# Nanobody substitutions against a DUF3168 domain-containing protein

A threonine in a loop just beyond a helix is the most distinctive residue of this site on a DUF3168 domain-containing protein from Alphaproteobacteria. The starting nanobody (VHH) hydrogen-bonds to both its backbone and its side chain. All structures and changes in binding described here come from computation, and no measurement confirms them.

Target sequence: MTSLVVYDAVRSRIETQWTATPIAWPNEPLTLPVEGTAGFDGCFVALEFDGRLFGQASIGAPDDQRWDEAGTVWAHVMAPAGSGERVQRGHAVAFVDLFRGQEIGAIEFQDCEIGPGGPDEDGSWWRISVRIEFTRQA

Starting nanobody: ELQLVESGGGLVQAGGSLTVSCAASGFIFHPSNMGWSRQAPGKERELVAYISLVGDTEYEDTVKGRFTISRDNAKNTLYLQMNSLKPEDTAMYYCARHDFRRGGRYYWGQGTQVTVSG

Modelled complex:
């Protein structure tokens, strides 16, 4: 589970910088434009956060109040099945560039990986998942 | 705030050529899908050219072969090269970009007038 500090920082960056697609936030409703709407290519990005907190568990240690957090931000680039991948992979690359090599406060974004394409569970969507690794010292 | 500023319009004779451009600011550091729309007097706005973030293009049938959309991502600028202009191309031309941040909106600027005399 990702800390609130990381969640808020990532959300703020996306909300200020990303205009290319609708965003599906975890446990929030998503409204998409009607297919065929001018400027809408059918793609959206769904966010998923995964992480661990490494607490300062050393009792009696010198008072250095640091701990590590490491985790993953998943950005699932979704397109209607049958749309082809060219535009969808363009979005994936652009999303990687939003975070690759960036630091936001104490958060350092590490390697990014663009996964293979595949259908979602009901086959209505084609998913290309971007994995964005991060670390944070508190 | 996202801002779009069109320029390069003017008066041109039928059969002539003109390039309009659109500077985007305010700022977005990634490429996006963009397009050109036009609105003639008494008519609804229509999309005439589209370019995806990866450079794929689509055109309305009446301009296909005559108009070319292009972009310069380093300058965040969109272009429309219009050749073989006809009087029916007379319109206000708007740069268009969908901004899907919370609330999602169609953005276009104030437009640039293209007038084709016959």
């Amino acid at each position: 589970m990702t800390s609130l500090v990381v969640y808020d920082a990532v959300r703020s960056r996306i909300e200020t910088q990303w205009t290319a697609t609708p965003i599906a936030w975890p446990n929030e409703p998503l409204t998409l434009p009607v297919e065929g709407t001018a400027g809408f290519d059918g793609c959206f990005v769904a966010l998923e956060f995964d992480g661990r907190l490494f607490g300062q568990a050393s009792i009696g240690a010198p008072d250095d109040q640091r701990w590590d957090e490491a985790g993953t931000v998943w950005a699932h680039v979704m397109a209607p099945a049958g749309s082809g991948e060219r535009v969808q992979r363009g979005h994936a690359v652009a999303f990687v560039d939003l975070f690759r090599g960036q630091e936001i406060g104490a958060i350092e974004f590490q390697d990014c990986e663009i996964g293979p394409g595949g259908p979602d569970e009901d086959g209505s969507w084609w998913r290309i998942s971007v994995r964005i690794e991060f670390t944070r010292q508190a | 705030e996202l801002q779009l500023v069109e320029s390069g319009g003017g008066l041109v004779q039928a059969g002539g050529s003109l390039t309009v451009s659109c500077a985007a600011s305010g700022f977005i550091f990634h490429p996006s899908n963009m397009g050109w729309s036009r609105q003639a007097p008494g008519k609804e706005r229509e999309l005439v050219a589209y370019i995806s973030l990866v450079g794929d293009t689509e055109y309305e049938d009446t301009v296909k072969g005559r108009f070319t959309i292009s972009r310069d991502n380093a300058k965040n600028t969109l272009y429309l090269q219009m050749n073989s202009l006809k009087p029916e191309d007379t319109a206000m031309y708007y740069c268009a970009r969908h901004d899907f941040r919370r609330g999602g909106r169609y953005y276009w600027g104030q437009g640039t007038q293209v007038t084709v005399s016959g």

Numbering is sequential along each chain and follows no antibody scheme. Each candidate is built on and compared with the reference, the best design so far. Substituted residues always belong to the binder, and their contact partners to the target.

## p.Gly104Leu

Gly104, in CDR3, has no steady contact with the target. With leucine there, the candidate ranks better and becomes the reference. Leu104 lies against target Thr31, Leu32 and Pro33, so the gain probably comes from covering a largely nonpolar stretch of loop that glycine cannot reach.

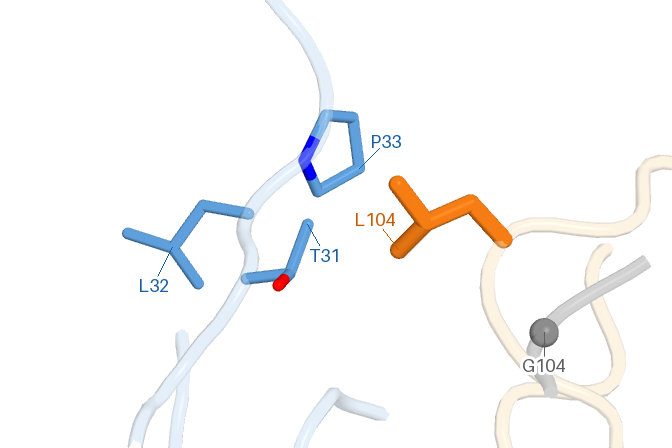
The p.Gly104Leu substitution beside target Thr31, Leu32 and Pro33, with the old residue gray, the new one orange and target residues blue. Dashes in these pictures mark polar contacts in a single prediction; the text counts only contacts that most of the models share.

## p.Ser52Phe and p.Asp99Pro

Ser52 in CDR2 grazes target Val87, and Asp99 in CDR3 rests on the loop threonine, Thr19. The candidate ranks far worse and cannot be placed reliably on the target. Phenylalanine may be too bulky, or proline may distort CDR3, but their effects cannot be separated.

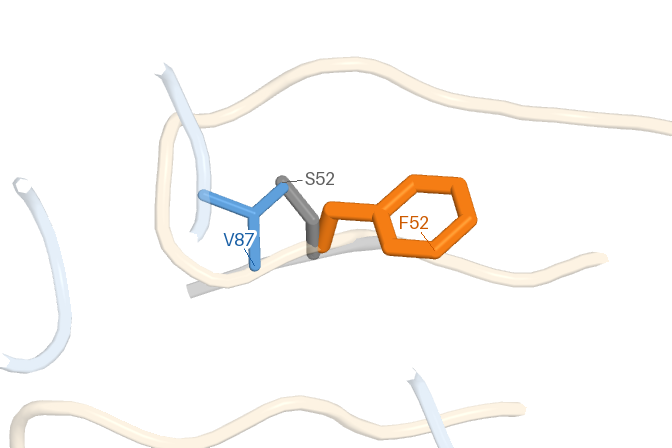
The p.Ser52Phe substitution laid onto the reference pose, near target Val87.

## p.Val54Trp and p.His98Thr

Val54 in CDR2 touches target Arg86 and Val87, and its backbone hydrogen-bonds to Arg86. His98 in CDR3 meets Gly39 and Phe40. This pair underperforms badly in silico, leaving the binding geometry uncertain. One possible cause is crowding of the target helix by the much larger tryptophan.

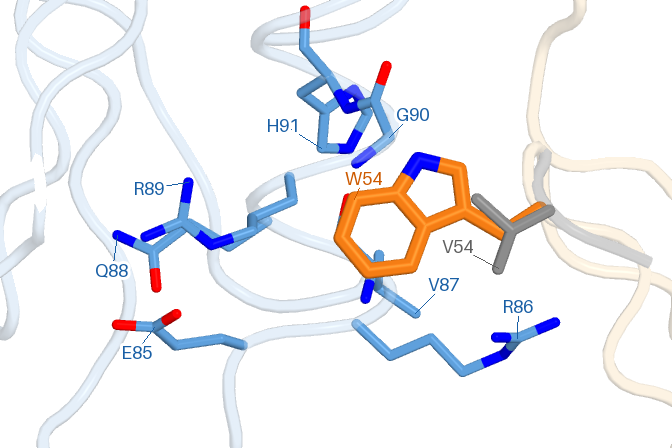
The p.Val54Trp substitution laid onto the reference pose, beside target Glu85 through His91.

## p.Leu53Pro, p.Asp56Ser and p.Leu104Gly

In CDR2, Leu53 sits against target Val87, Gly90 and His91, while Asp56 forms a salt bridge with Arg86. Leu104 covers Thr31 through Pro33. Replacing all three is predicted to destabilize the complex greatly, and no dependable arrangement emerges. Losing a charge pair and two nonpolar side chains plausibly undermines separate parts of the interface at once.

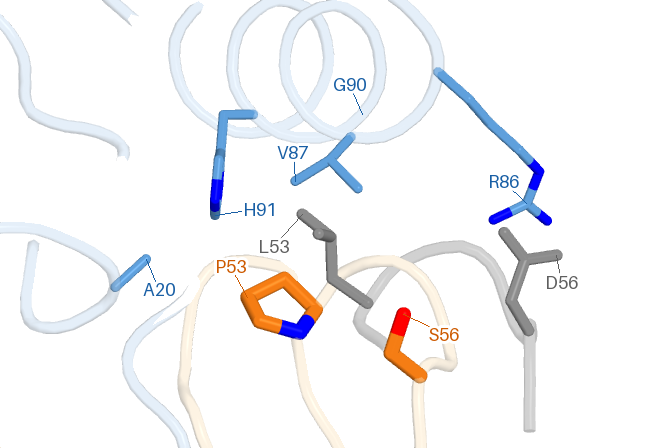
The p.Leu53Pro and p.Asp56Ser substitutions with target Arg86, Val87, Gly90 and His91.

## p.Ile28Thr, p.Arg97Gln and p.Asp99Ser

Ile28 in CDR1 touches target Gln17. In CDR3, Arg97 hydrogen-bonds to Thr19 and Asp99 leans on it. The result ranks far worse, with no trustworthy model of its contacts. The smaller side chains may loosen the hold around Thr19, though no single substitution can be blamed.

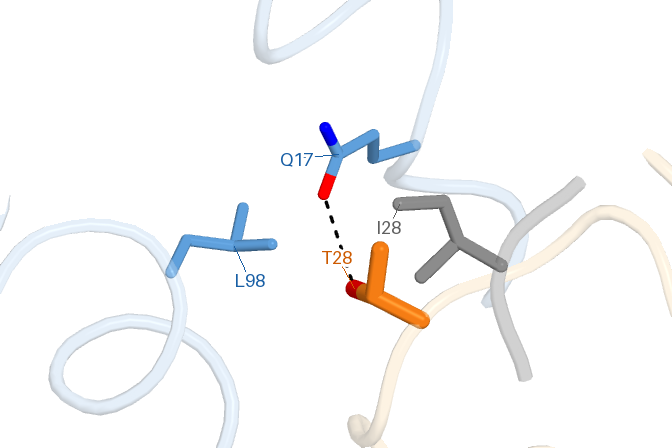
The p.Ile28Thr substitution near target Gln17 and Leu98.

## p.Asp99Val and p.Phe100Asp

Asp99 contacts target Thr19. Its neighbor Phe100 makes a backbone-to-backbone hydrogen bond with Thr19 and nestles among Ala20, Thr21, Pro22, Pro33 and Phe40. In silico, the candidate underperforms by a wide margin, and its placement is unresolved. Burying a carboxylate in this mostly nonpolar patch is probably costly, and the valine may also contribute.

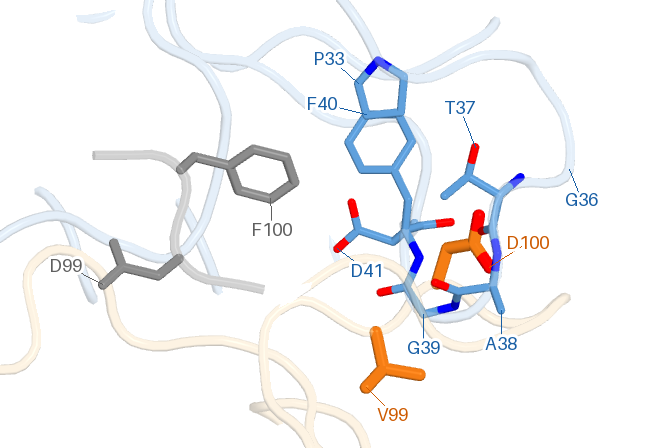
The p.Phe100Asp and p.Asp99Val substitutions laid onto the reference pose, with target Pro33 and Gly36 through Asp41.

## p.Leu53Phe, p.Val54Thr and p.Leu104Gly

Leu53 and Val54 together cover target Arg86, Val87, Gly90 and His91, while Leu104 meets Thr31 through Pro33. This combination ranks far worse and yields no convincing binding mode. Giving up the favorable Leu104 likely explains part of the drop, while the effect of the CDR2 substitutions remains unclear.

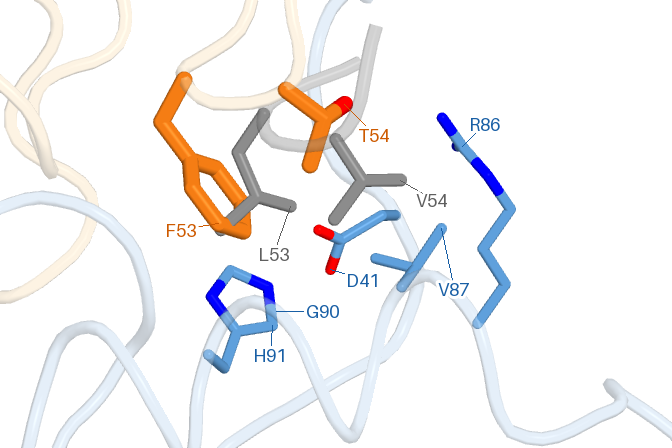
The p.Leu53Phe and p.Val54Thr substitutions with target Arg86, Val87, Gly90 and His91.

## p.Ser52Gly

Ser52 makes only glancing contact with target Val87. Glycine here is predicted to destabilize the complex. It has no steady partner, and the nanobody shifts: binder His30 loses Thr19 and Ala20, although binder Asn33 and Arg101 gain hydrogen bonds to the target backbone. Serine may help hold CDR2 in shape, which flexible glycine would do less well.

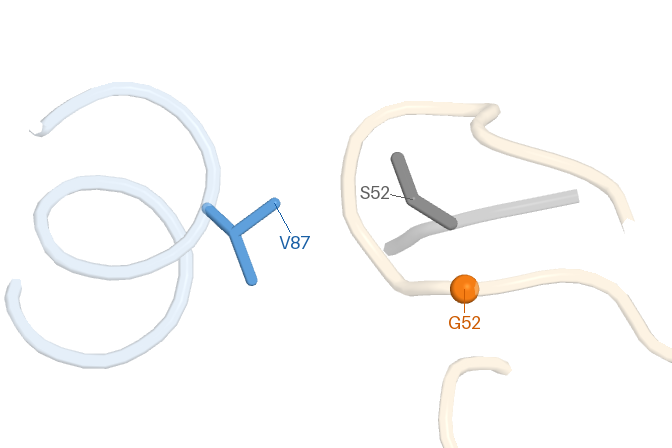
The p.Ser52Gly substitution next to target Val87.

## p.Ile28Leu, p.His98Val and p.Phe100Trp

Ile28 touches target Gln17, His98 touches Gly39 and Phe40, and Phe100 occupies the patch around Ala20, Pro33 and Phe40. The candidate outperforms the reference in silico, and all three substitutions carry forward.

In a shifted pose, Leu28 reaches target Leu98 and hydrogen-bonds through its backbone to Gln17. The Val98 backbone bonds to Thr19, and Trp100 adds Thr37 and Gly39 while giving up Pro22. Binder Arg97 gains a bond to the Gln17 backbone as binder His30 loses its bonds to Gln17 and Thr19. A closer fit along this segment may explain the gain, which belongs to the set as a whole.

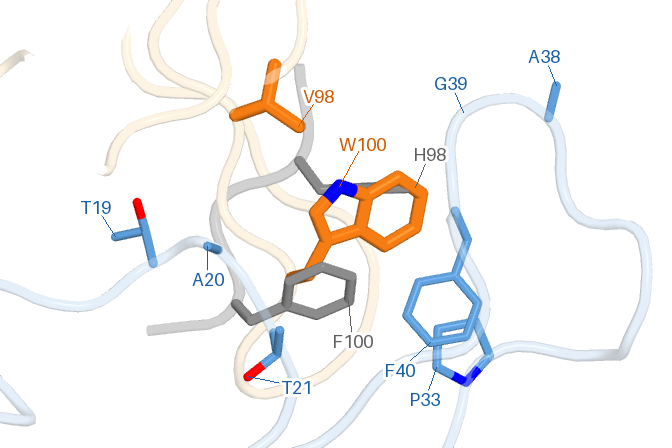
The p.Phe100Trp and p.His98Val substitutions with target Thr19, Ala20, Thr21, Pro33, Gly39 and Phe40.

## p.Arg97Asn and p.Arg101Gly

Arg97 hydrogen-bonds to target Thr19 and the Gln17 backbone. Arg101, also in CDR3, bonds to the Glu15 backbone and lies across Trp18 and Thr19. Without these arginines, the candidate ranks worse. Asn97 retains only the Thr19 bond, Gly101 pairs its backbone with that of Thr21, and binder Asp56 loses its salt bridge to Arg86. The short replacements probably lack the reach to span this loop.

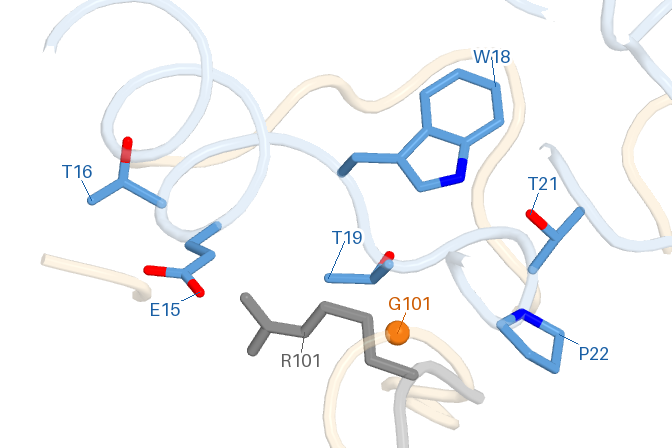
The p.Arg101Gly substitution with target Glu15, Trp18, Thr19 and Thr21.

## p.Trp100Phe and p.Arg101Ala

Trp100 fills the patch between the target loops, and Arg101 contacts Glu15, Trp18 and Thr19. The ranking is essentially unchanged, so the reference stays. Phe100 keeps the Thr19 backbone bond but lacks the Pro33 and Thr37 contacts. Ala101 touches only Thr19, while binder Arg102 picks up a bond to the Glu15 backbone, perhaps compensating for its neighbor.

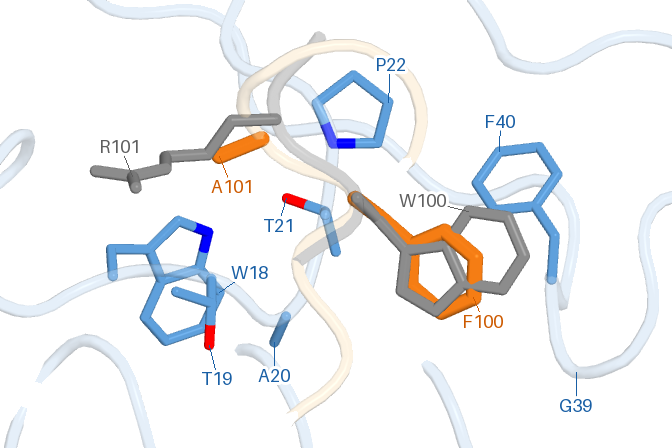
The p.Trp100Phe and p.Arg101Ala substitutions with target Trp18 through Pro22, Gly39 and Phe40.

## p.Asn33Gln, p.Leu53Trp and p.Arg102Tyr

Asn33 in CDR1 brushes target Ala20, Leu53 rests on His91, and Arg102 in CDR3 forms a salt bridge with Glu15. Together the substitutions underperform in silico. Yet Gln33 hydrogen-bonds to the Ala20 backbone, Trp53 covers Gly90, His91 and Ala94, and Tyr102 bonds to Glu15 and Trp25. The lost salt bridge may matter, but the contacts do not readily explain the result.

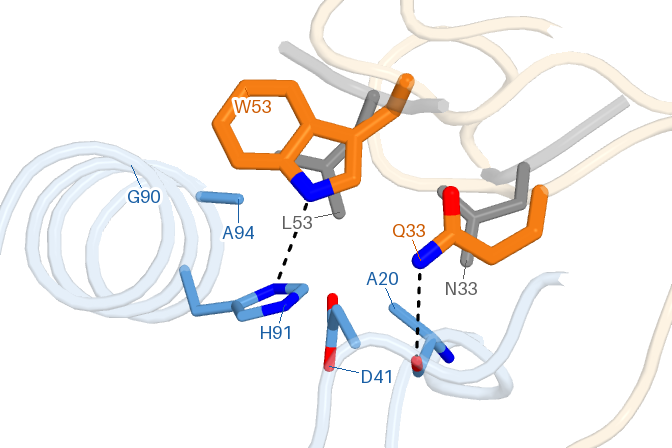
The p.Leu53Trp and p.Asn33Gln substitutions with target Ala20, Asp41, Gly90, His91 and Ala94.

## p.Arg97Ser and p.Trp100Tyr

Arg97 links target Gln17 and Thr19, and Trp100 spans the patch from Ala20 to Phe40. This candidate is predicted to destabilize the complex. The pose moves and Ser97 has no stable contact, whereas Tyr100 sits much as phenylalanine does. Loss of the arginine is therefore the likelier cause, although a cost from the tyrosine hydroxyl cannot be excluded.

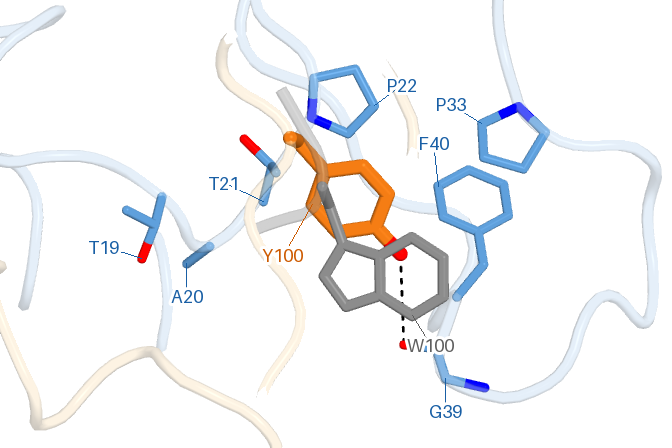
The p.Trp100Tyr substitution with target Thr19 through Pro22, Pro33, Gly39 and Phe40.

## p.Pro31Ile and p.Trp100Phe

Pro31 in CDR1 touches target Trp18, while Trp100 bonds to Thr19 and fills the adjoining patch. The pair ranks better and enters the reference. Ile31 contacts Trp18, Ala94 and Leu98, and Phe100 keeps all the tryptophan's partners except Thr37, which binder Leu104 now touches. Binder Leu53 also gains Ala94. Broader hydrophobic packing by isoleucine is a plausible reason, though neither substitution is tested alone.

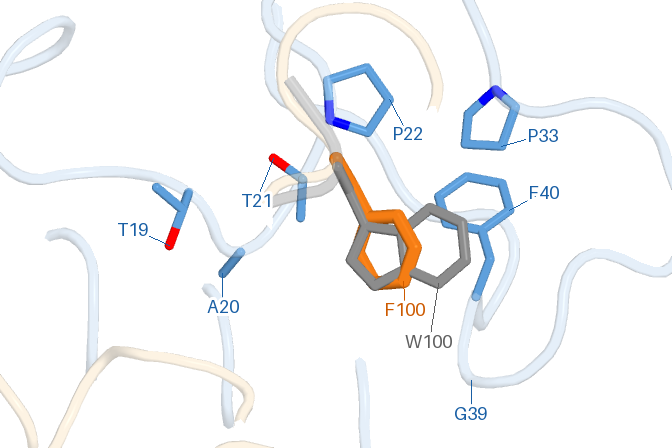
The p.Trp100Phe substitution with target Thr19 through Pro22, Pro33, Gly39 and Phe40.

## p.Phe100Arg

Phe100 bonds to the target Thr19 backbone and contacts Ala20, Thr21, Pro33, Gly39 and Phe40. Arginine in its place ranks far worse. It keeps the backbone bond, hydrogen-bonds to Gly39 and forms a salt bridge with Asp41, but its packing shrinks to Gly39 alone. Binder Tyr50 and Glu58 also lose their bonds to the Gly39 backbone. The new polar contacts apparently cannot replace a ring buried between the loops.

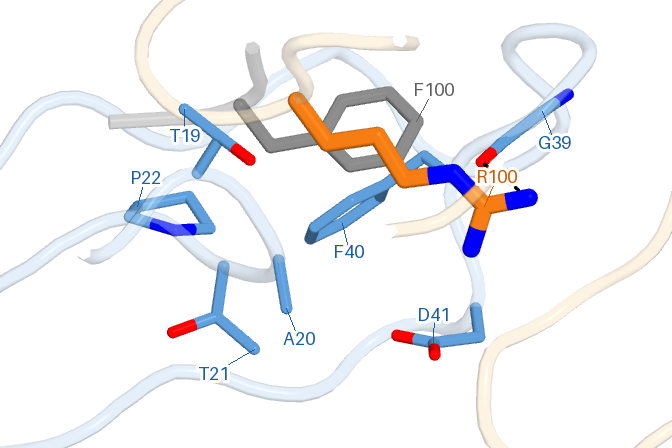
The p.Phe100Arg substitution with target Thr19 through Pro22 and Gly39 through Asp41.

## p.Asn33Gly, p.Tyr50Thr and p.Phe100Val

Asn33 hydrogen-bonds to the target backbone at Ala20, Tyr50 in CDR2 does so at Gly39, and Phe100 lies against both residues and their surroundings. With these smaller side chains, the candidate underperforms in silico. Gly33 loses steady contact, Thr50 only skims Gly39, Val100 misses Pro33, and binder Arg97 loses its Thr19 bond. These losses probably add up.

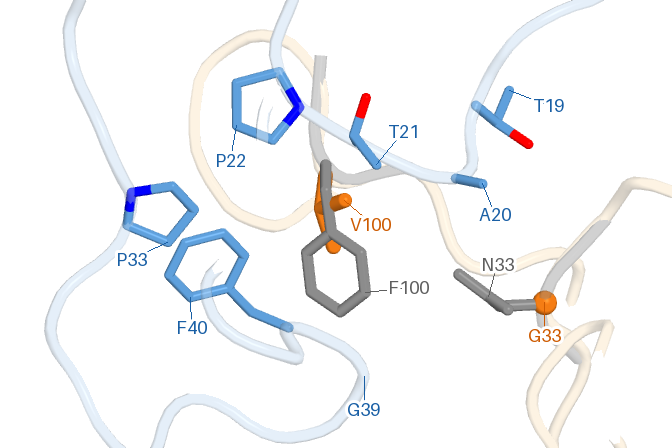
The p.Phe100Val and p.Asn33Gly substitutions with target Thr19 through Pro22, Pro33, Gly39 and Phe40.

## The resulting design

The best design overall is the reference formed by p.Pro31Ile and p.Trp100Phe. It differs from the start by p.Ile28Leu, p.Pro31Ile, p.His98Val and p.Gly104Leu, with position 100 back at phenylalanine. It ranks far better than the start, and its interface is predicted with confidence.

Final nanobody: ELQLVESGGGLVQAGGSLTVSCAASGFLFHISNMGWSRQAPGKERELVAYISLVGDTEYEDTVKGRFTISRDNAKNTLYLQMNSLKPEDTAMYYCARVDFRRGLRYYWGQGTQVTVSG

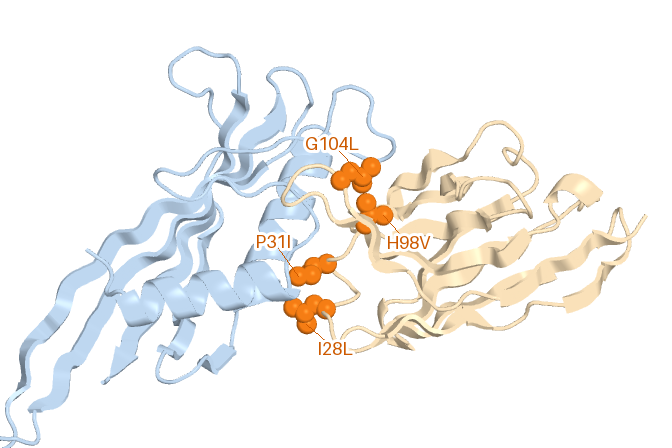
The whole final complex, with the target pale blue, the binder pale orange and side chains that differ from the start as orange spheres.

## What this target wants from a binder

The predictions favor a CDR3 anchored on target Thr19. Binder position 100 supplies a backbone hydrogen bond and does best with phenylalanine or tryptophan between the target loops. Binder Arg97 bridges to Gln17 and Thr19, and every candidate replacing it ranks worse, though always alongside other substitutions. Binder Arg101 appears more dispensable.

Around this anchor, the models favor aliphatic side chains at binder positions 28 and 31, facing target Trp18, Ala94 and Leu98, and leucine at 104. In the best design, binder Leu53 and Val54 meet the helix, Asp56 and Arg102 pair with target Arg86 and Glu15, and binder Asn33, Tyr50 and Glu58 bond to the target backbone.

The predictions argue most directly against charge at binder position 100 and glycine at 52 or 104. Bulky aromatics at 52 to 54 and prolines at 53 or 99 also look unfavorable, but only on the evidence of combined substitutions.